Side-chain changes in a minibinder against a molybdenum cofactor synthesis domain protein

The target is a molybdenum cofactor synthesis domain protein from Lachnospiraceae.

Target sequence: MKVAIVSADTMIYRKQKDDTCSPIVRRVLDQVSFKTELVQPVPNDREVIRKILAKIADAQMADLILTIGGIGCREEDCVPEATKAVVDKEIPGIGESMRLFMTRTRKRAMLTRGTAGIRGKSLIVNLPGSPKIIKECLEYVLPEIVYATETAAGEHDDVEE

Starting binder sequence: GLKFDTKAEMKDYIIDRFLNVLFEEMQLFLKSPDKSKDSLHKKDRAKAREVLGDENLAIFLGDEEVLERVFNEQ

Here is the predicted structure of the unmutated complex.
């Protein structure tokens, strides 16, 4: 399975801040033999994020698209809205599970608005932008992310019983 | 040349121009034998400045004051 990581952070895009989360995410994905093909920082702008997610999915550049950051309550935090605007099917349970998990140790995580969904044959999942929690958060949902990615790609076409 | 009816249309056009350049670079990167290089991100920003110029780059980066000024001066 091919992975694209999209870092939604204008300061990372401008090289004014190090991208410390992307290497962590890449290492977690290696545990399930998912290959990170692309790591792309972008400005934290709704239209930019919306369009890049659509382009990656529509070109089938990745089976799994992971966004990093932009899921809080600040004015510029727009990643969940951009995600909802491009997916054919929203999967709110993925975001709900990550938020519940994070809240066990960090109450402020209840204020995060990350979600997930499917566009065409690609799964899109919003991840928090904190290097302190992103590894455990992704690992918590990783088996379900693997299954959903394979389902979106058409590898689970069996009739559900 | 081009004249836009709204700021949103102008911003959308600028974003599309930059993203077409970025998307082409991403496709070339995926075909490259050396995918570990960080040079793609540097090339994207330098390329965007070359294609768009400083004002349109500022708009692409989310500068609403520059967008307002450029739109009103068109």
């Amino acid at each position: 399975m091919k992975v694209a990581i999209v870092s939604a952070d204008t300061m990372i895009y401008r090289k004014q801040k190090d991208d410390t989360c992307s290497p962590i995410v890449r290492r977690v994905l290696d545990q399930v033999s998912f290959k990170t093909e692309l790591v792309q920082p972008v400005p934290n702008d709704r239209e930019v994020i919306r369009k890049i997610l659509a382009k990656i999915a529509d070109a089938q550049m990745a089976d799994l698209i992971l966004t990093i950051g932009g899921i809080g309550c600040r004015e510029e935090d727009c990643v969940p809205e951009a995600t909802k605007a491009v997916v054919d099917k929203e999967i709110p349970g993925i975001g709900e599970s990550m938020r519940l998990f994070m809240t066990r140790t960090r109450k402020r995580a209840m204020l995060t608005r990350g979600t997930a969904g499917i566009r065409g044959k690609s799964l899109i999942v919003n991840l928090p932008g904190s290097p302190k929690i992103i590894k455990e958060c992704l690992e918590y949902v990783l088996p379900e992310i693997v299954y959903a990615t394979e389902t979106a790609a058409g590898e689970h076409d069996d009739v559900e019983e | 040349g081009l004249k836009f009816d709204t700021k949103a249309e102008m911003k959308d056009y600028i974003i599309d121009r930059f993203l077409n350049v970025l998307f082409e670079e991403m496709q070339l990167f995926l075909k490259s034998p050396d995918k570990s290089k960080d040079s793609l991100h540097k090339k994207d920003r330098a390329k965007a400045r070359e294609v768009l110029g400083d004002e349109n780059l500022a708009i692409f980066l989310g500068d609403e004051e520059v967008l307002e000024r450029v739109f009103n001066e068109q």

Every structure and outcome here is computed, and none has been confirmed by experiment.

1. We need a binder at least as good as the template, our best design so far, which for now is the starting sequence. Is the I15N variant expected to clear that bar? Prediction: no, it falls short. In helix 1, binder I15 rests against target V48. Asparagine still reaches that valine, but a polar amide is probably a poor partner for its methyl groups. The salt bridge from binder K11 to target D45 also disappears.

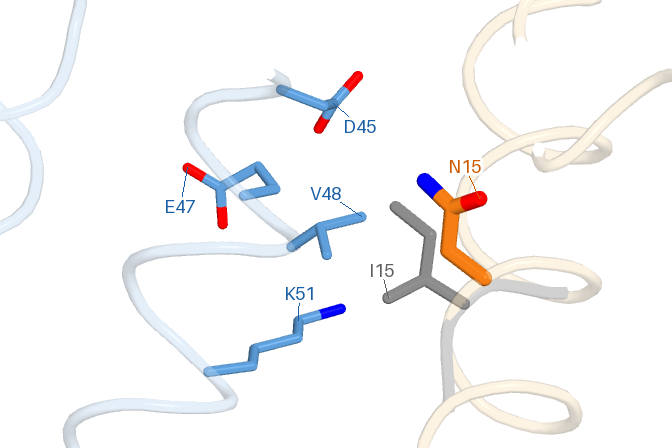
I15N near target D45, E47, V48 and K51, with the old side chain in gray, the new one in orange and target residues in blue. Dashes in these pictures mark polar contacts in a single prediction; the discussion ignores those that don't recur across predictions.

2. True or false: H41I would boost the binder's predicted affinity. Prediction: false; affinity stays about level, and we keep the template. Binder H41, in helix 2, lies against target K15 and P41, whereas isoleucine only grazes target K15 and V39. The histidine's contacts seem to add little in this design.

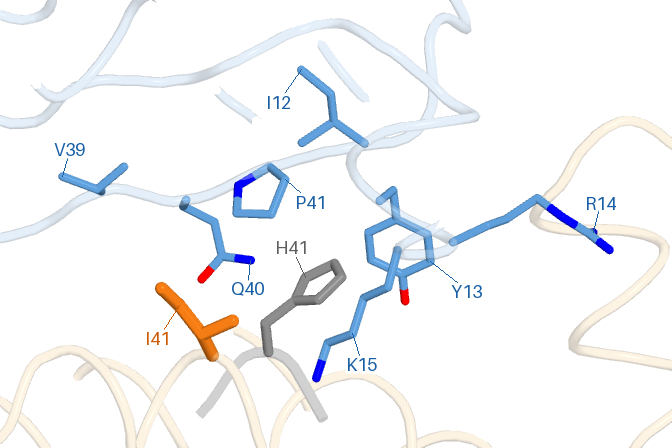
H41I beside target K15, V39, Q40 and P41.

3. What is the expected effect of D12W on affinity? Prediction: a large decrease. Binder D12, in helix 1, forms a salt bridge with target K51 while sitting near the like charge of target E47. With tryptophan, the binder cannot be placed reliably, so we have no new contacts to read. A bulky ring may simply fit badly among these charged side chains.

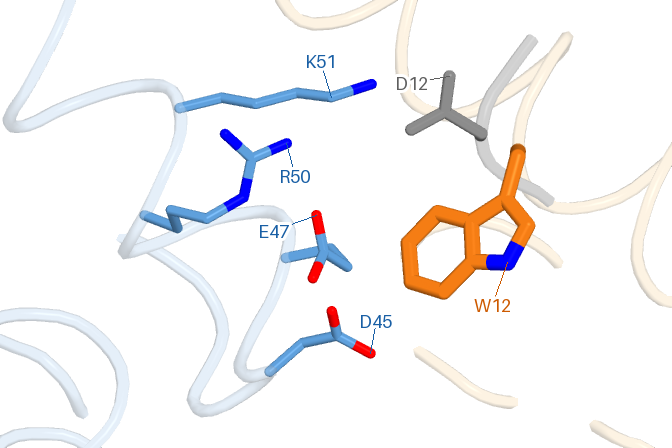
D12W with target D45, E47, R50 and K51.

4. Is the F60M variant modelled as a stronger binder than the template, or a weaker one? Prediction: a stronger binder, and it becomes the template. In helix 3, binder F60 contacts target Y13, P43 and V48; methionine keeps the last two. The binder shifts, bringing its F18, L19 and Q27 against target P43, I52 and M61, respectively, while giving up some contacts, including a hydrogen bond from its R45 to the backbone of target R14. Removing the rigid ring may let helix 1 settle more snugly.

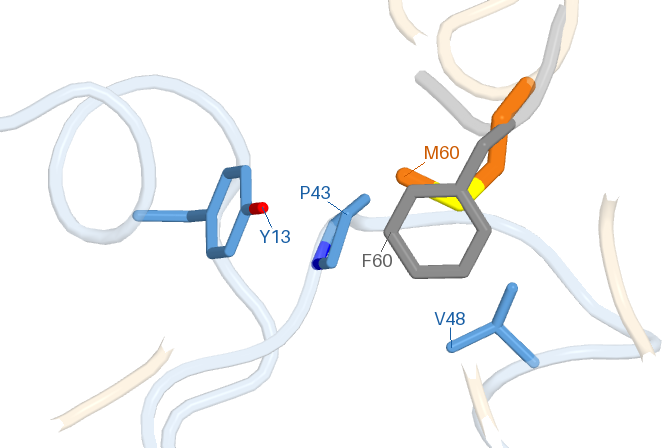
F60M alongside target Y13, P43 and V48.

5. Is L61D likely to strengthen binding? Prediction: no, it is probably neutral, so leucine stays. Binder L61, in helix 3, touches target T10 and P43, while aspartate instead forms a salt bridge with target R14. That gain is plausibly offset by lost nonpolar packing, including that of binder M60 on target V48, and by binder R45 approaching the like charge of target R14.

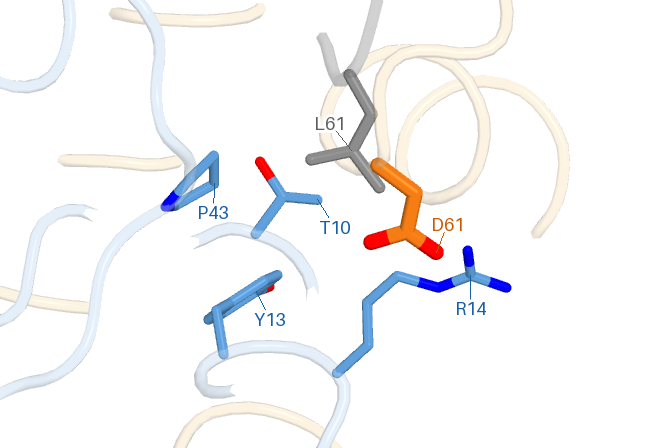
L61D among target T10, Y13, R14 and P43.

6. Should we expect the F23K variant to be at least as good as the template? Prediction: no, it falls far short. Binder F23, in helix 1, spreads its ring across target K55, A59 and M61. Lysine retains only the contact with K55, and binder L19 loses target V48. This patch appears to want a broad nonpolar surface, and a positive charge beside a target lysine may add to the cost.

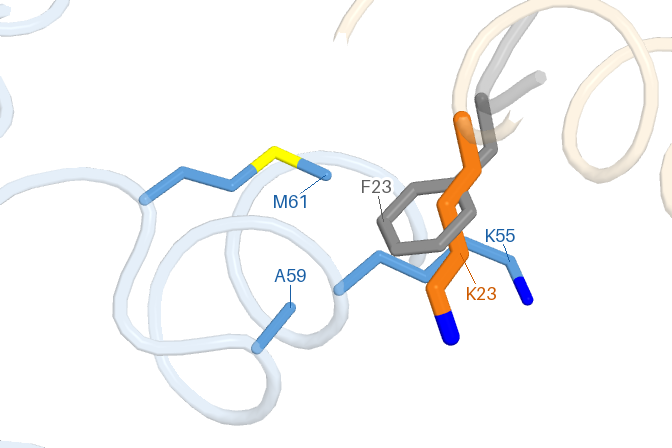
F23K facing target K55, A59 and M61.

7. True or false: M26S/R45F would raise the computed affinity. Prediction: false; affinity drops sharply. Binder M26 reaches from helix 1 into a largely hydrophobic pocket of target L38, Q40, I52, I56 and M61, where the short serine merely brushes L38 and M61. In helix 2, binder R45 scarcely meets target Q40, and phenylalanine gains packing against target Y13 and R14. The emptied pocket is the likelier cause, although we cannot separate two changes made together.

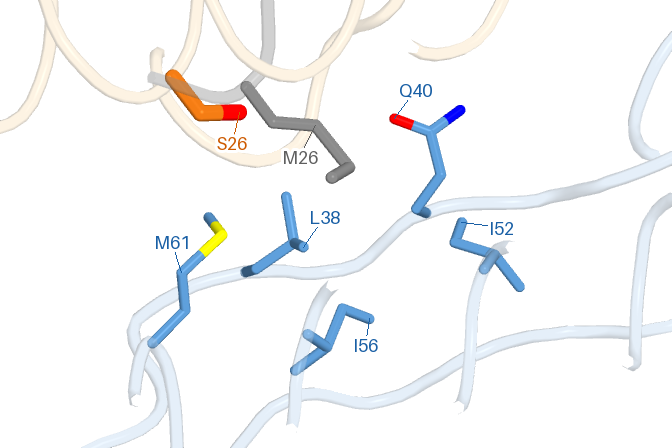
M26S with target L38, Q40, I52, I56 and M61.

8. What should we expect M26D/H41E to do to affinity? Prediction: a large decrease. Binder H41 has no stable partner in this template, whereas binder M26 fills the pocket we have just seen. The variant has no dependable bound arrangement to inspect. Burying a carboxylate among nonpolar side chains would be costly, which suggests a reason, but the glutamate may contribute too.

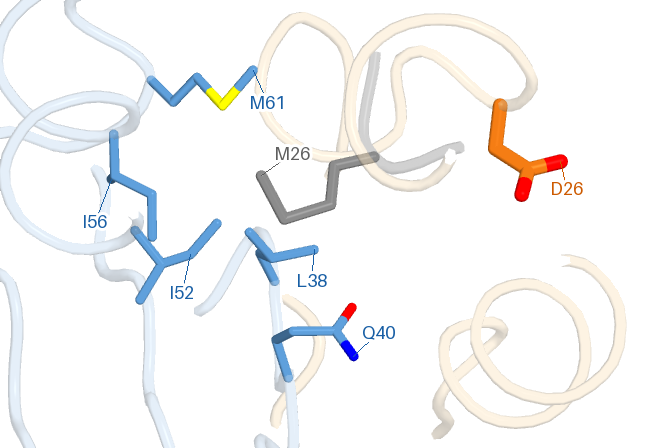
M26D, with the variant overlaid on the earlier design's pose, near target L38, Q40, I52, I56 and M61.

9. Which better describes the modelled D16Q/L30I variant: stronger than the template, or weaker? Prediction: much weaker. Both changes lie in helix 1. Binder D16 forms a salt bridge with target K51, which neutral glutamine hardly touches. Binder L30 meets target E37 and M61, but isoleucine keeps only M61, and binder F23 also loses target A59. The missing charge pair, the altered branching or both could be responsible.

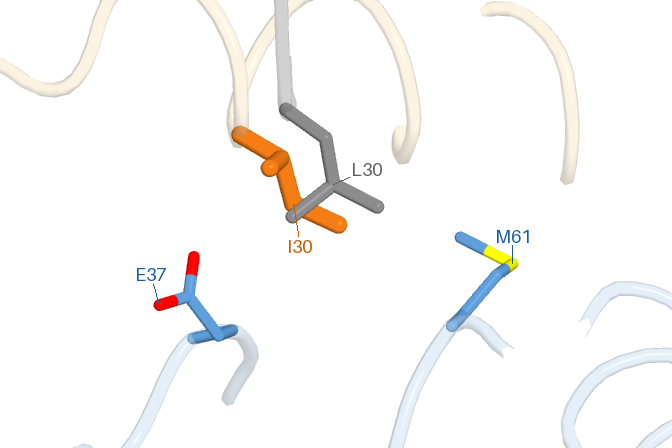
L30I next to target E37 and M61.

10. Is F23V/L61F likely to tighten binding? Prediction: no, it probably weakens it greatly. Valine at binder position 23 keeps target K55 but loses A59 and M61. Phenylalanine at binder position 61 gives up target T10 and P43 without finding a lasting partner, and the pose moves. Neither change is isolated, yet the echo of F23K suggests that position 23 needs reach as well as nonpolar character.

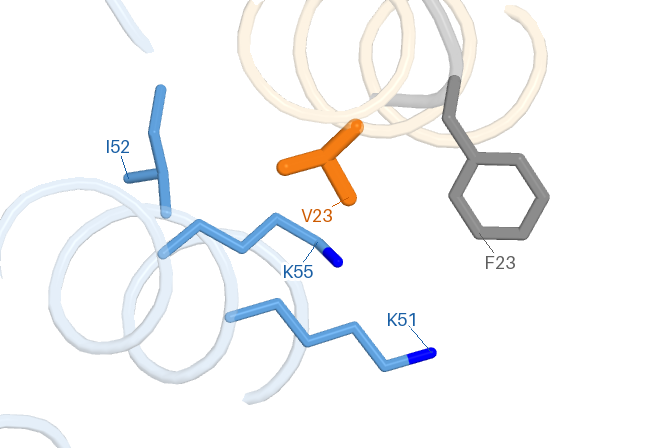
F23V, with the old binder overlaid on the new pose, near target K51, I52 and K55.

11. The template again sets the bar. Is the L61V variant predicted to reach it? Prediction: yes, it roughly matches it, and the template is unchanged. The shorter valine only skims target T10 and P43, where leucine sits closely. Elsewhere, binder L40, R49 and L52 pick up target T36, K15 and Y13, respectively, while binder D12 loses its salt bridge to target K51. These gains and losses may cancel.

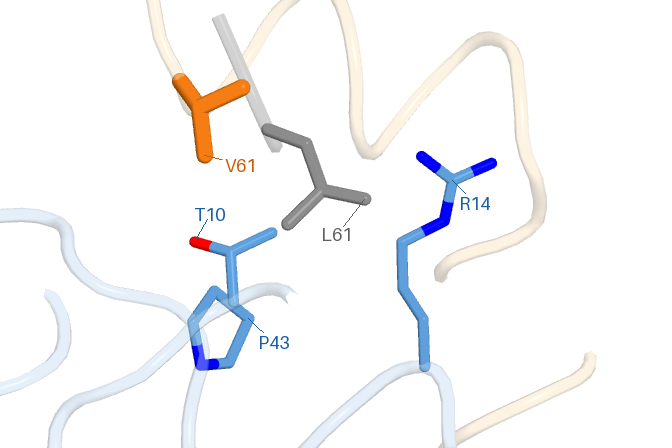
L61V beside target T10, R14 and P43.

12. True or false: D44Q would improve predicted affinity. Prediction: true, affinity rises greatly, and this variant becomes the template. Binder D44, in helix 2, has no consistent target contact, whereas glutamine hydrogen-bonds to Q40 on a target strand. Binder H41 now hydrogen-bonds to the backbone of target V39 and leans on target P41, although binder L22 and L40 lose some packing. The longer, uncharged amide probably helps seat helix 2 along the strand.

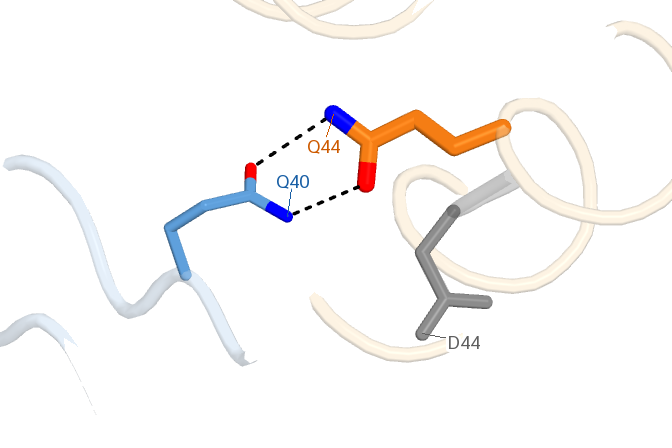
D44Q and target Q40, with the old binder overlaid on the new pose.

13. What shift in affinity is expected for D12G/N20S? Prediction: none to speak of, and neither change is kept. Glycine at binder position 12 removes both the attraction to target K51 and the repulsion from target E47, which may balance out. Binder N20, also in helix 1, only grazes target K55, so little seems lost when serine finds no partner. By comparison, the trouble with D12W looks more like added bulk than a missing salt bridge.

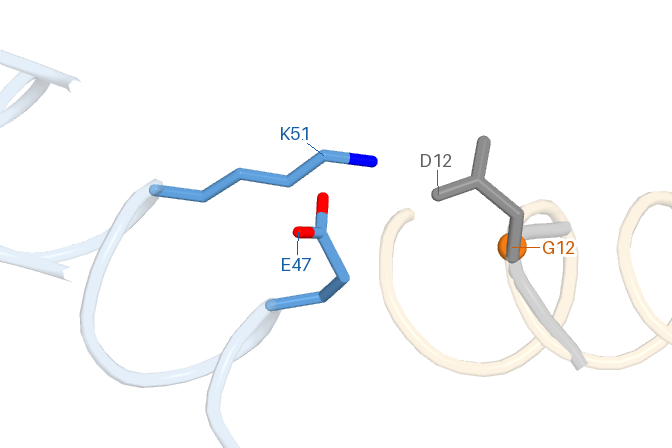
D12G near target E47 and K51.

14. Would you expect L19V to give a stronger binder than the template, or a weaker one? Prediction: neither; it binds about equally, so leucine remains. Binder L19, in helix 1, nestles against target V48, K51 and I52. Valine keeps all three and adds target K55, while binder I15 and F18 gain contacts on the same target helix. Either aliphatic side chain apparently serves, and extra contacts need not improve a design.

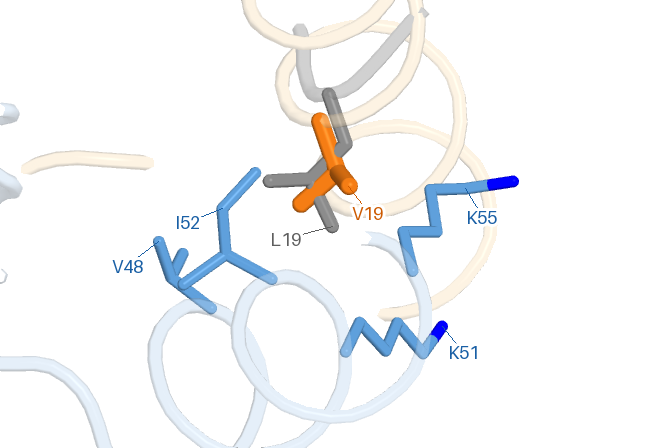
L19V against target V48, K51, I52 and K55.

15. Is K37F/M60V likely to strengthen binding? Prediction: yes, likely, and both changes enter the template. In helix 2, binder K37 hardly reaches target V39, whereas phenylalanine lies across target R26, E37, L38 and V39. At binder position 60, methionine's packing on target P43 gives way to valine's light contact with target P43, D45 and V48. Covering the strand with a nonpolar group is a plausible benefit, but so is a smaller residue at 60, and this trial cannot assign the credit.

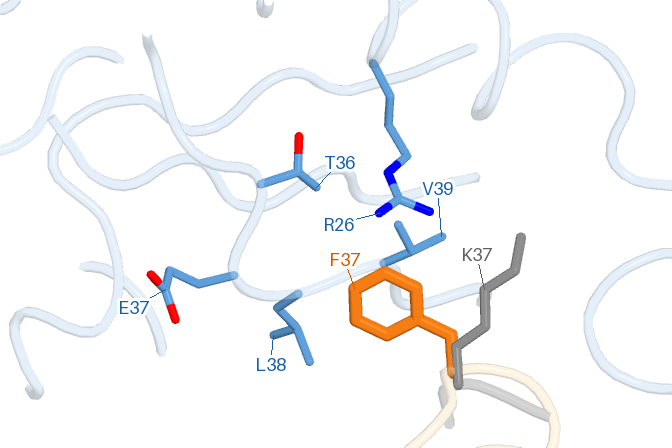
K37F with target R26, T36, E37, L38 and V39.

16. We want to do at least as well as this template. Is L19V/P33G expected to manage that? Prediction: yes, it about matches it, though neither change is carried forward. Valine at binder position 19 meets target V48, K51, I52 and K55, just as leucine now does. Binder position 33 lies in a loop, where neither proline nor glycine steadily engages the target. The preserved packing probably explains the level result.

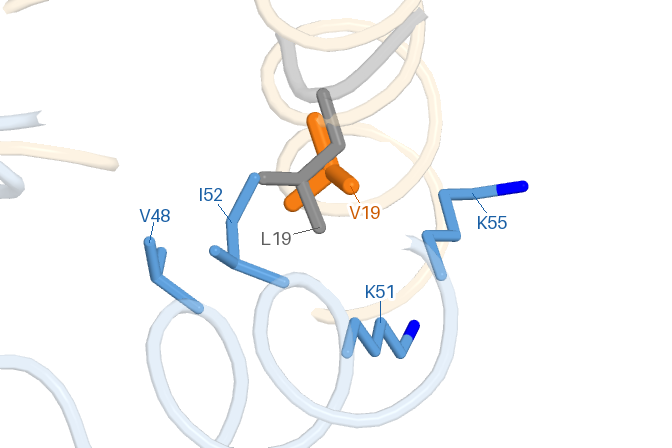
L19V surrounded by target V48, K51, I52 and K55.

17. True or false: F37L would boost the modelled affinity. Prediction: false; affinity stays about level, and phenylalanine is retained. Leucine keeps target V39 but loses the ring's contacts with target R26, E37 and L38, while binder F29 picks up L38. The ring's wide footprint therefore seems dispensable. Perhaps a nonpolar contact with target V39 is enough, or perhaps M60V supplies much of the gain in trial 15.

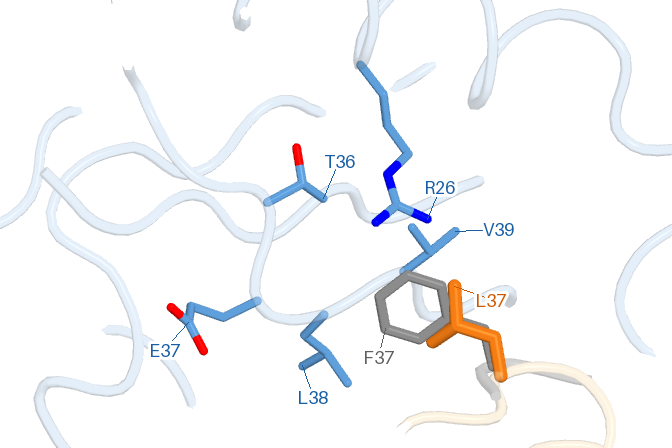
F37L beside target R26, E37, L38 and V39.

The best design overall is the template from trial 15. It carries K37F/D44Q/F60V relative to the start and is predicted to bind far better, with a confidently modelled interface.

Final binder sequence: GLKFDTKAEMKDYIIDRFLNVLFEEMQLFLKSPDKSFDSLHKKQRAKAREVLGDENLAIVLGDEEVLERVFNEQ

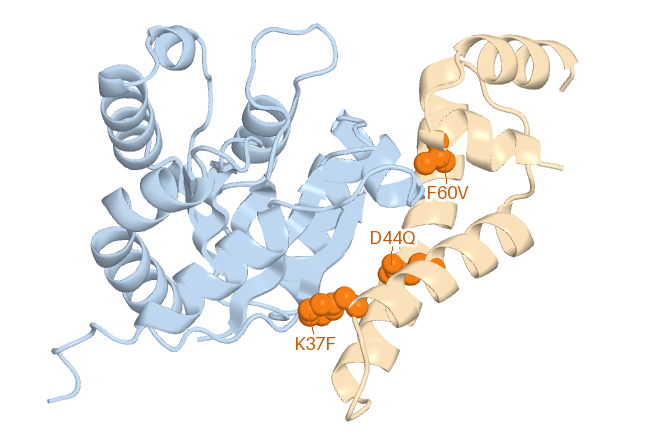
The final complex, with the target in pale blue, the binder in pale orange and the side chains of K37F/D44Q/F60V as orange spheres.

So what does this target want from a binder? The predictions favor a hydrophobic face on helix 1: the broad ring of binder F23 over target K55, A59 and M61, binder I15 against target V48, and leucine or valine at binder position 19. Paired changes also argue for keeping binder M26 near target L38 and I52, binder L30 on target E37 and M61, and binder D16 opposite target K51.

On helix 2, the predictions most clearly favor glutamine at 44, hydrogen-bonded to target Q40, while phenylalanine and leucine serve about equally at 37. On helix 3, they prefer methionine to phenylalanine at 60, and valine does well there when paired with binder F37. Binder position 61 tolerates aspartate or valine.

The predictions weigh against a polar side chain at binder position 15, a bulky one at 12 and a positive charge at 23. With less certainty, because the changes come in pairs, they also advise against shrinking position 23 or putting a short polar or acidic residue at 26.